# Fitting a nanobody to a putative DNA-binding protein

The target is a putative DNA-binding protein from Clostridiaceae, or possibly one domain of it. The site is a mostly helical surface with adjoining loops.

Target sequence: MKQNNKLKLLRTSNNITQKYLANMLHMSISCYSRKELGLRNFTIKEAGEIASFFNTTIEKIFLE

Starting nanobody: EVQLVESGGGLVQPGGSLTLSCAASGFTFSTATMAWYRQAPGKKRELVAGIFSSGRAGYMDSVKGRFTISRDNAKNSVYLQMNSLRAEDTAVYYCAAKGVLLPGYSERKEYWGQGTLVTVSS

Here is the predicted structure of the unmutated complex.
């Protein structure tokens, strides 16, 4: 599975560090980094929170 | 029409406290992600704190332990309690609603308030 480039682009274009988003999702920076790289999956709850934060849908970030 | 109205800004001495409020209308508040951003003169706007619809909250490092974000879904309001204020906290603070899907719209959008000025000066 390829790393999630859409999530990375959304995060960086909004000037948000992995540290901040990890903090909001209540996970360590390394845990977040592995999920953004595609080495671990986000839970459905985490994916929904990310999608809400970036004004989009789980489908657009993670499934397209 | 979506409206976000910030209040509570002002002039305060270092070490002081302020509570910012944001009254929301025109959308379903309880399902939205709410955030406070700030922008100091000549600097980029930065995310200060965010709170998901679940109530889970996160903070930038420089304010963690000093600022608390909260929401009251019954009052359609989000708050930022700011304690132990420093000169570097001086900025215009903006309330934002994120992930908003209005009836008849096909895309989620974000909405912003007009901002409230916080000045921390001795």
């Amino acid at each position: 599975m390829k790393q999630n480039n859409k999530l990375k682009l959304l995060r960086t274009s909004n000037n948000i560090t992995q540290k901040y988003l990890a903090n909001m999702l209540h996970m360590s920076i390394s845990c977040y980094s592995r999920k953004e790289l595609g080495l671990r999956n986000f839970t459905i709850k985490e994916a929904g929170e990310i999608a809400s934060f970036f004004n989009t849908t789980i489908e657009k970030i993670f499934l397209e | 029409e979506v409206q976000l109205v910030e209040s509570g800004g002002g002039l305060v001495q270092p070490g002081g406290s302020l509570t910012l409020s944001c009254a929301a209308s025109g959308f379903t508040f309880s399902t939205a992600t709410m955030a406070w951003y700030r922008q100091a003169p000549g600097k980029k706007r930065e995310l200060v704190a965010g709170i998901f619809s679940s109530g889970r909250a996160g903070y930038m490092d420089s304010v963690k332990g000093r600022f608390t974000i909260s929401r009251d879904n019954a009052k359609n309001s989000v708050y930022l309690q700011m304690n132990s204020l420093r000169a570097e906290d001086t900025a215009v603070y903006y309330c934002a609603a994120k992930g908003v899907l209005l009836p008849g719209y096909s895309e989620r959008k974000e909405y912003w308030g007009q901002g409230t000025l916080v000045t921390v000066s001795s």

Numbering is sequential along each chain and follows no antibody scheme. All structures and effects on binding are computed, not measured.

Initially, the nanobody's CDR2 loop lies against target Met24, Leu25 and Glu49, while CDR3 meets target Ser52, Phe53, Asn55 and Thr56. Each variant is made from, and compared with, the best design so far, called the template.

## 1. What happens with asparagine in place of Lys98, proline in place of Arg108 and alanine in place of Glu110?

The variant ranks far lower. In the template's CDR3, Lys98 rests on target Phe53, Arg108 lies against target Asn55 and Thr56, and Glu110 hydrogen-bonds to that same asparagine. No reliable pose emerges for the variant, and no single mutation can be blamed.

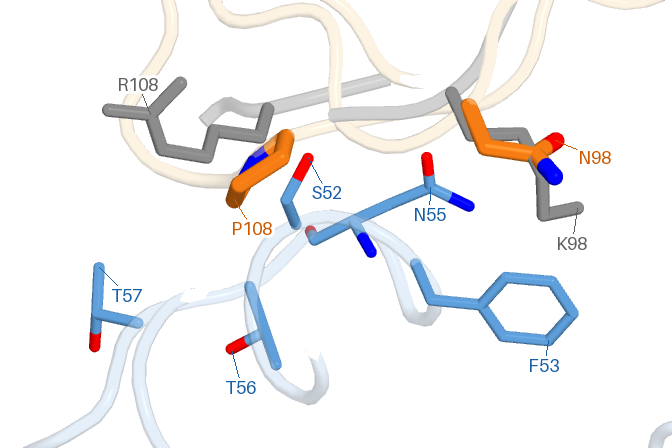
Lys98 to asparagine and Arg108 to proline, overlaid on the template's pose near target Phe53 and Asn55, with old side chains gray, new ones orange and target residues blue. Throughout, dashed lines are the polar contacts of just the one model drawn; the text counts only contacts that most of the models share.

## 2. How does glutamine in place of Gly99 fare?

Predicted affinity is much lower. The backbone of this CDR3 glycine hydrogen-bonds to target Ser52 and Asn55, whereas the variant cannot be placed with confidence. With these particular loop neighbors, an added side chain may disturb that close approach.

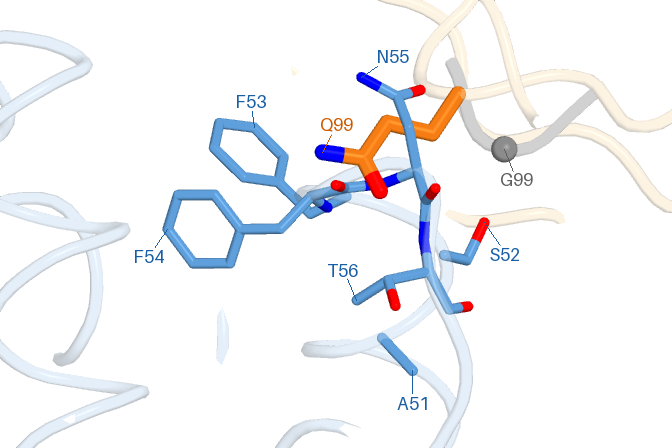
Gly99 to glutamine, overlaid on the template's pose near target Ser52, Phe54 and Asn55.

## 3. What does proline in place of Arg108 do alone?

It comes out ahead in the prediction, and the variant becomes the template. Like arginine, proline lies against target Asn55 and Thr56. Binder Glu107 gains a salt bridge to target Lys60, while binder Arg56 loses its hydrogen bond to the backbone of target Leu25. Proline's ring restricts the backbone and may steady CDR3 in a useful shape.

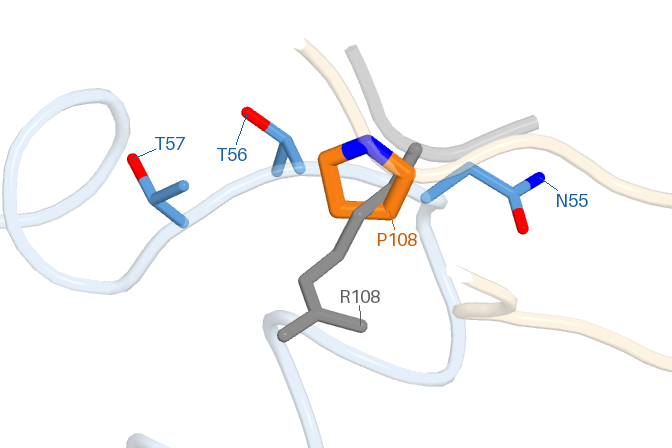
Arg108 to proline beside target Asn55, Thr56 and Thr57.

## 4. What about leucine in place of Lys98, glutamine in place of Gly99 and serine in place of Glu110?

This variant greatly outperforms the template in silico and replaces it. Leu98 keeps lysine's contact with target Phe53, offering the ring an uncharged, hydrophobic partner. Gln99 gives up glycine's bond to target Ser52, keeps the backbone bond to Asn55 and reaches target Leu10 and Phe54. Ser110 hydrogen-bonds to target Asn14, whereas glutamate engaged Asn55.

The pose shifts as well. Binder Thr33 now bonds to the backbone of target Ser52 and Phe53, and binder Tyr37 to that of target Asn14. Binder Leu47 leaves target Phe53, and binder Phe52 leaves target Leu25. The credit belongs to the combination: glutamine alone did poorly, so its value seems to depend on its surroundings.

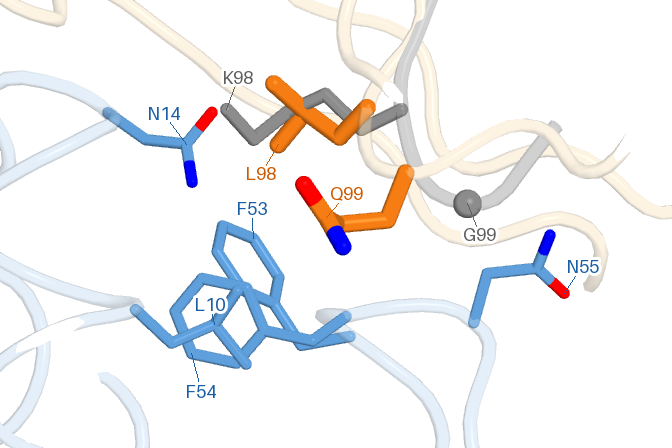
Gly99 to glutamine and Lys98 to leucine near target Leu10, Phe53 and Phe54, with the old binder overlaid on the new pose.

## 5. What comes of alanine in place of Gly50, histidine in place of Arg56 and leucine in place of Val100?

Together they are expected to reduce affinity sharply. In CDR2, Ala50 keeps the backbone bond to target Tyr20 and adds contact with Phe53, but His56 only grazes target Glu49, with which arginine formed a salt bridge. Either residue at binder position 100 just brushes target Asn55, and binder Gln99 gains a bond to target Asn14. The lost charge pair is a plausible cause, though it is not tested alone.

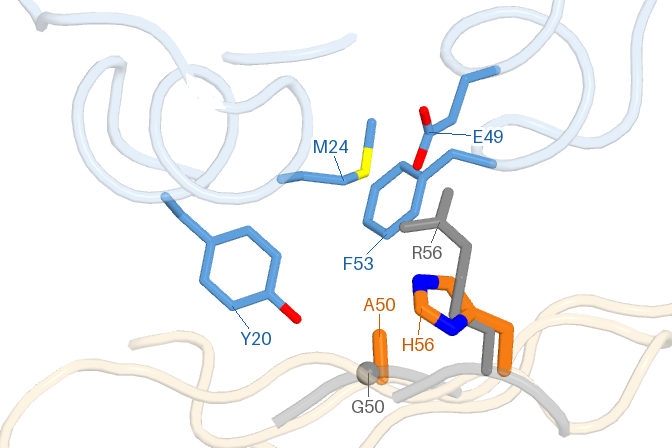
Gly50 to alanine and Arg56 to histidine near target Tyr20, Glu49 and Phe53.

## 6. How does histidine in place of Lys109 compare?

It ranks about level, and the template is kept. Neither side chain at this CDR3 position makes lasting contact with the target, which probably explains the tie.

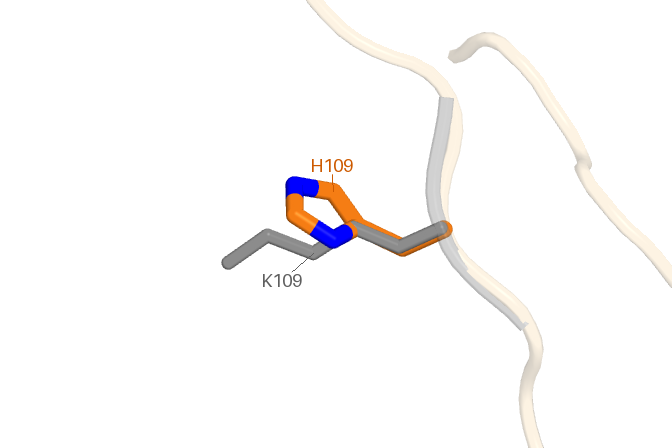
Lys109 to histidine, with no target residue near enough to draw.

## 7. What is the effect of asparagine in place of Ser110?

The variant falls far behind in the prediction. Both residues hydrogen-bond to target Asn14, so the contacts do not explain the drop. The larger amide may fit less comfortably.

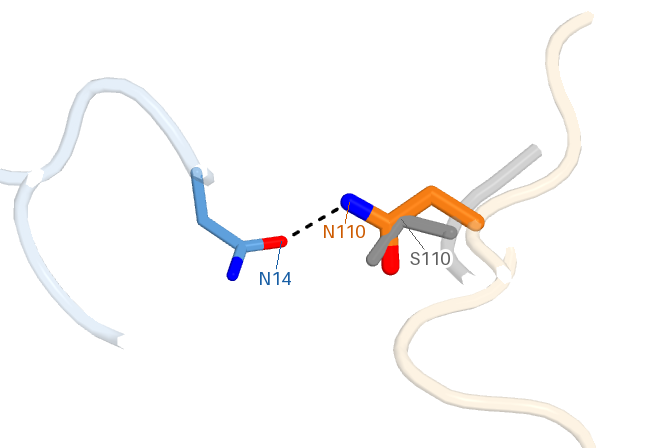
Ser110 to asparagine beside target Asn14.

## 8. What happens with isoleucine in place of Gly50, alanine in place of Leu98 and aspartate in place of Gln99?

The combination underperforms badly in silico, with no dependable pose. Isoleucine could crowd the backbone's approach to target Tyr20, alanine offers target Phe53 less surface, and aspartate would bring charge toward target Leu10 and Phe54. Any of these might contribute.

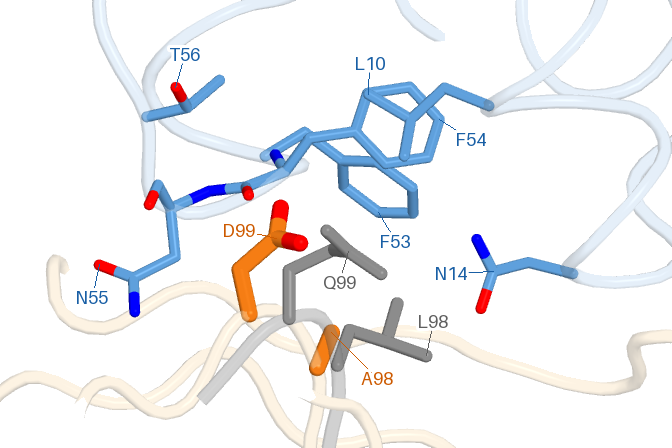
Gln99 to aspartate and Leu98 to alanine, overlaid on the template's pose near target Leu10, Phe53 and Phe54.

## 9. How do tyrosine in place of Phe52, isoleucine in place of Val100 and asparagine in place of Ser110 fare?

Modelled affinity is far lower. In CDR2, Tyr52 retains phenylalanine's contacts with target Met24, Ser52 and Phe53, and adds a hydrogen bond to the backbone of target Glu49. Ile100, like valine, skims target Asn55, and Asn110 still bonds to target Asn14. The asparagine was costly alone and could account for the loss, leaving tyrosine's effect unknown.

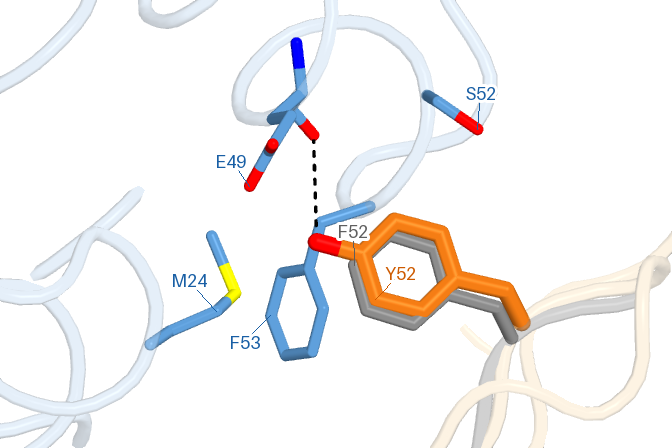
Binder Phe52 to tyrosine among target Met24, Glu49, Ser52 and Phe53.

## 10. What does tyrosine in place of Gln99 do?

It ranks much lower. Tyrosine preserves the contact with target Phe54 and the backbone bond to Asn55. It trades packing against target Leu10 for a bond to that residue's backbone, bonds to target Asn14 and touches Ile16. These contacts leave the loss unexplained, and show that a busier interface need not rank higher.

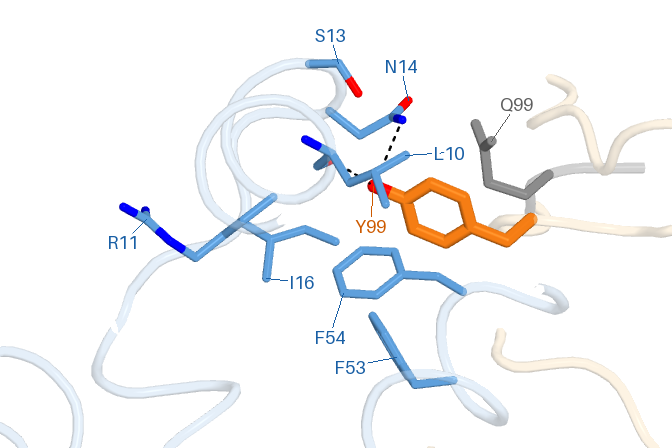
Gln99 to tyrosine among target Leu10, Asn14, Ile16 and Phe54.

## 11. What about lysine in place of Leu98, glycine in place of Gln99 and leucine in place of Val100?

Expected affinity drops steeply, and the pose is uncertain. Glycine has no side chain to reach target Leu10 and Phe54, and lysine would return a charge beside target Phe53. Earlier templates accommodated both, so they may be mismatched with binder Ser110 or the new Leu100.

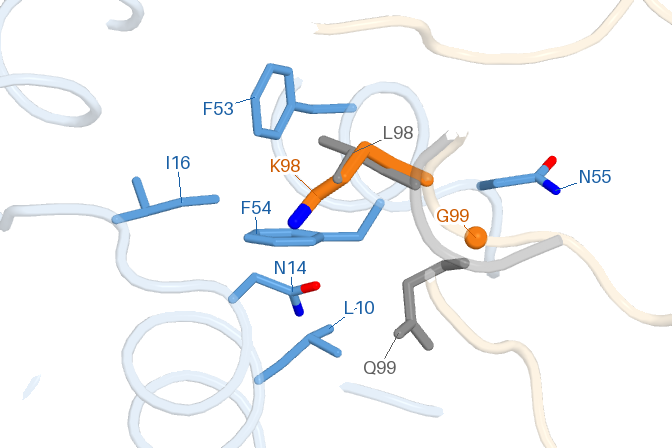
Gln99 to glycine and Leu98 to lysine, overlaid on the template's pose near target Leu10, Phe53 and Phe54.

## 12. What comes of valine in place of Leu98, serine in place of Tyr105 and glutamate in place of Ser110?

The variant comes out far behind in the prediction and lacks a trustworthy pose. Binder Tyr105 has no stable target contact to lose. Valine may fall short of target Phe53, or glutamate may be too long beside target Asn14, but the effects cannot be separated.

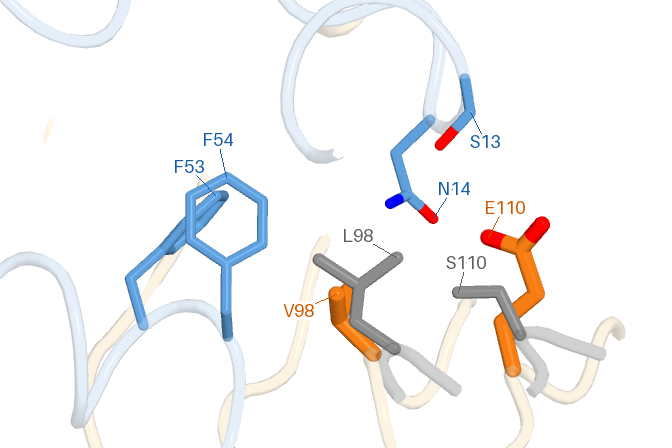
Leu98 to valine and Ser110 to glutamate near target Asn14 and Phe53.

## 13. How does valine in place of Thr33 compare?

It is expected to reduce affinity greatly, and its placement is unreliable. This CDR1 threonine touches target Phe53 and hydrogen-bonds to the backbone of target Ser52 and Phe53. Valine has nearly the same shape but no hydroxyl, suggesting that those bonds matter.

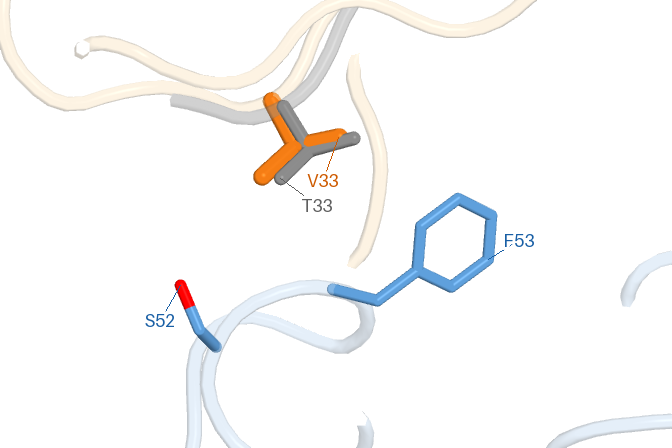
Thr33 to valine beside target Ser52 and Phe53.

## 14. What happens with phenylalanine in place of both Gly50 and Leu98, and glycine in place of Ser110?

The variant ranks far below the template, without a convincing pose. The new rings may be too bulky near target Tyr20 and Phe53, while glycine has no hydroxyl to offer target Asn14. Their separate shares are unknown.

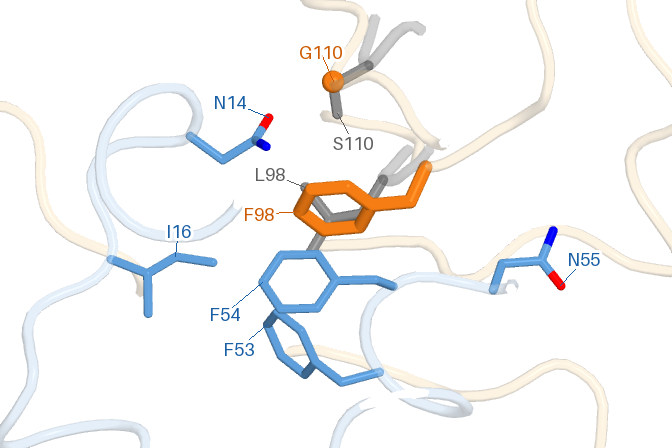
Leu98 to phenylalanine and Ser110 to glycine near target Asn14 and Phe53.

## 15. What is the effect of alanine in place of Ser110?

Computed affinity is much lower. Alanine scarcely meets target Asn14, serine's hydrogen-bond partner. Since only the hydroxyl is removed, the missing bond is the likely reason.

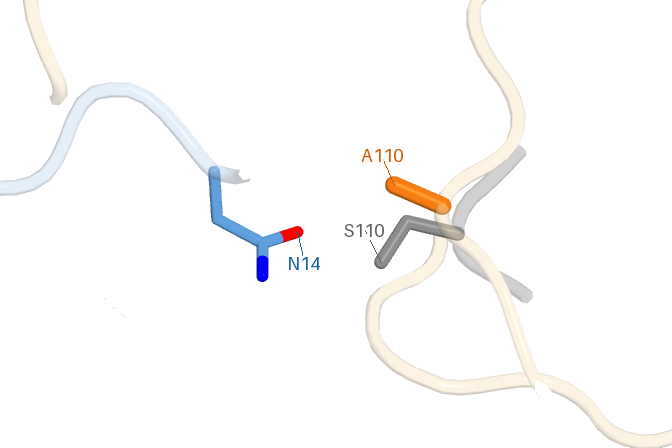
Ser110 to alanine beside target Asn14.

## 16. How does isoleucine in place of Thr33 fare?

It underperforms heavily in silico and cannot be positioned reliably. Like valine, it lacks a hydroxyl for the backbone of target Ser52 and Phe53, and extra hydrophobic bulk apparently does not compensate.

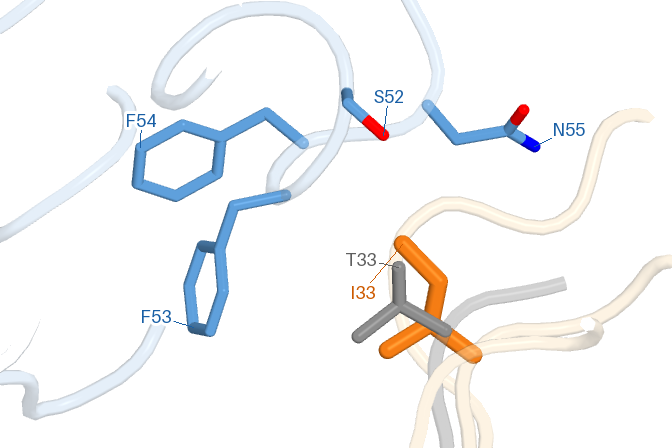
Thr33 to isoleucine near target Ser52 and Phe53.

## What does this target want from a binder?

Variant 4 is the best design, ranking far above the start with Leu98, Gln99, Pro108 and Ser110. Its interface is predicted with confidence.

Final sequence: EVQLVESGGGLVQPGGSLTLSCAASGFTFSTATMAWYRQAPGKKRELVAGIFSSGRAGYMDSVKGRFTISRDNAKNSVYLQMNSLRAEDTAVYYCAALQVLLPGYSEPKSYWGQGTLVTVSS

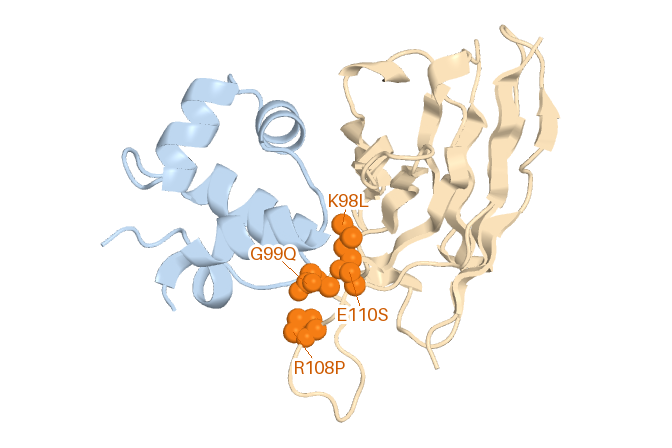
The final complex, with the target pale blue, the binder pale orange and the mutated side chains as orange spheres.

The predictions favor surrounding target Phe53 with a leucine at binder position 98, an aromatic ring at 52 and a threonine at 33 that bonds to the target's backbone. In CDR3, they favor Gln99 against target Leu10 and Phe54, proline at 108, and a small hydroxyl side chain at 110 for target Asn14.

Around this core, binder Arg56 and Asp61 form salt bridges with target Glu49 and Lys19, respectively. Binder Gly50 and Gly58 make backbone bonds to target Tyr20, and framework Tyr37, Arg45 and Leu47 line the target's Asn14 to Ile16 stretch.

The clearest things to avoid in these models are valine or isoleucine at binder position 33, alanine or asparagine at 110, and tyrosine at 99. Replacing binder Gly50, Arg56 or Leu98 is disfavored too, but only on the evidence of combined mutations.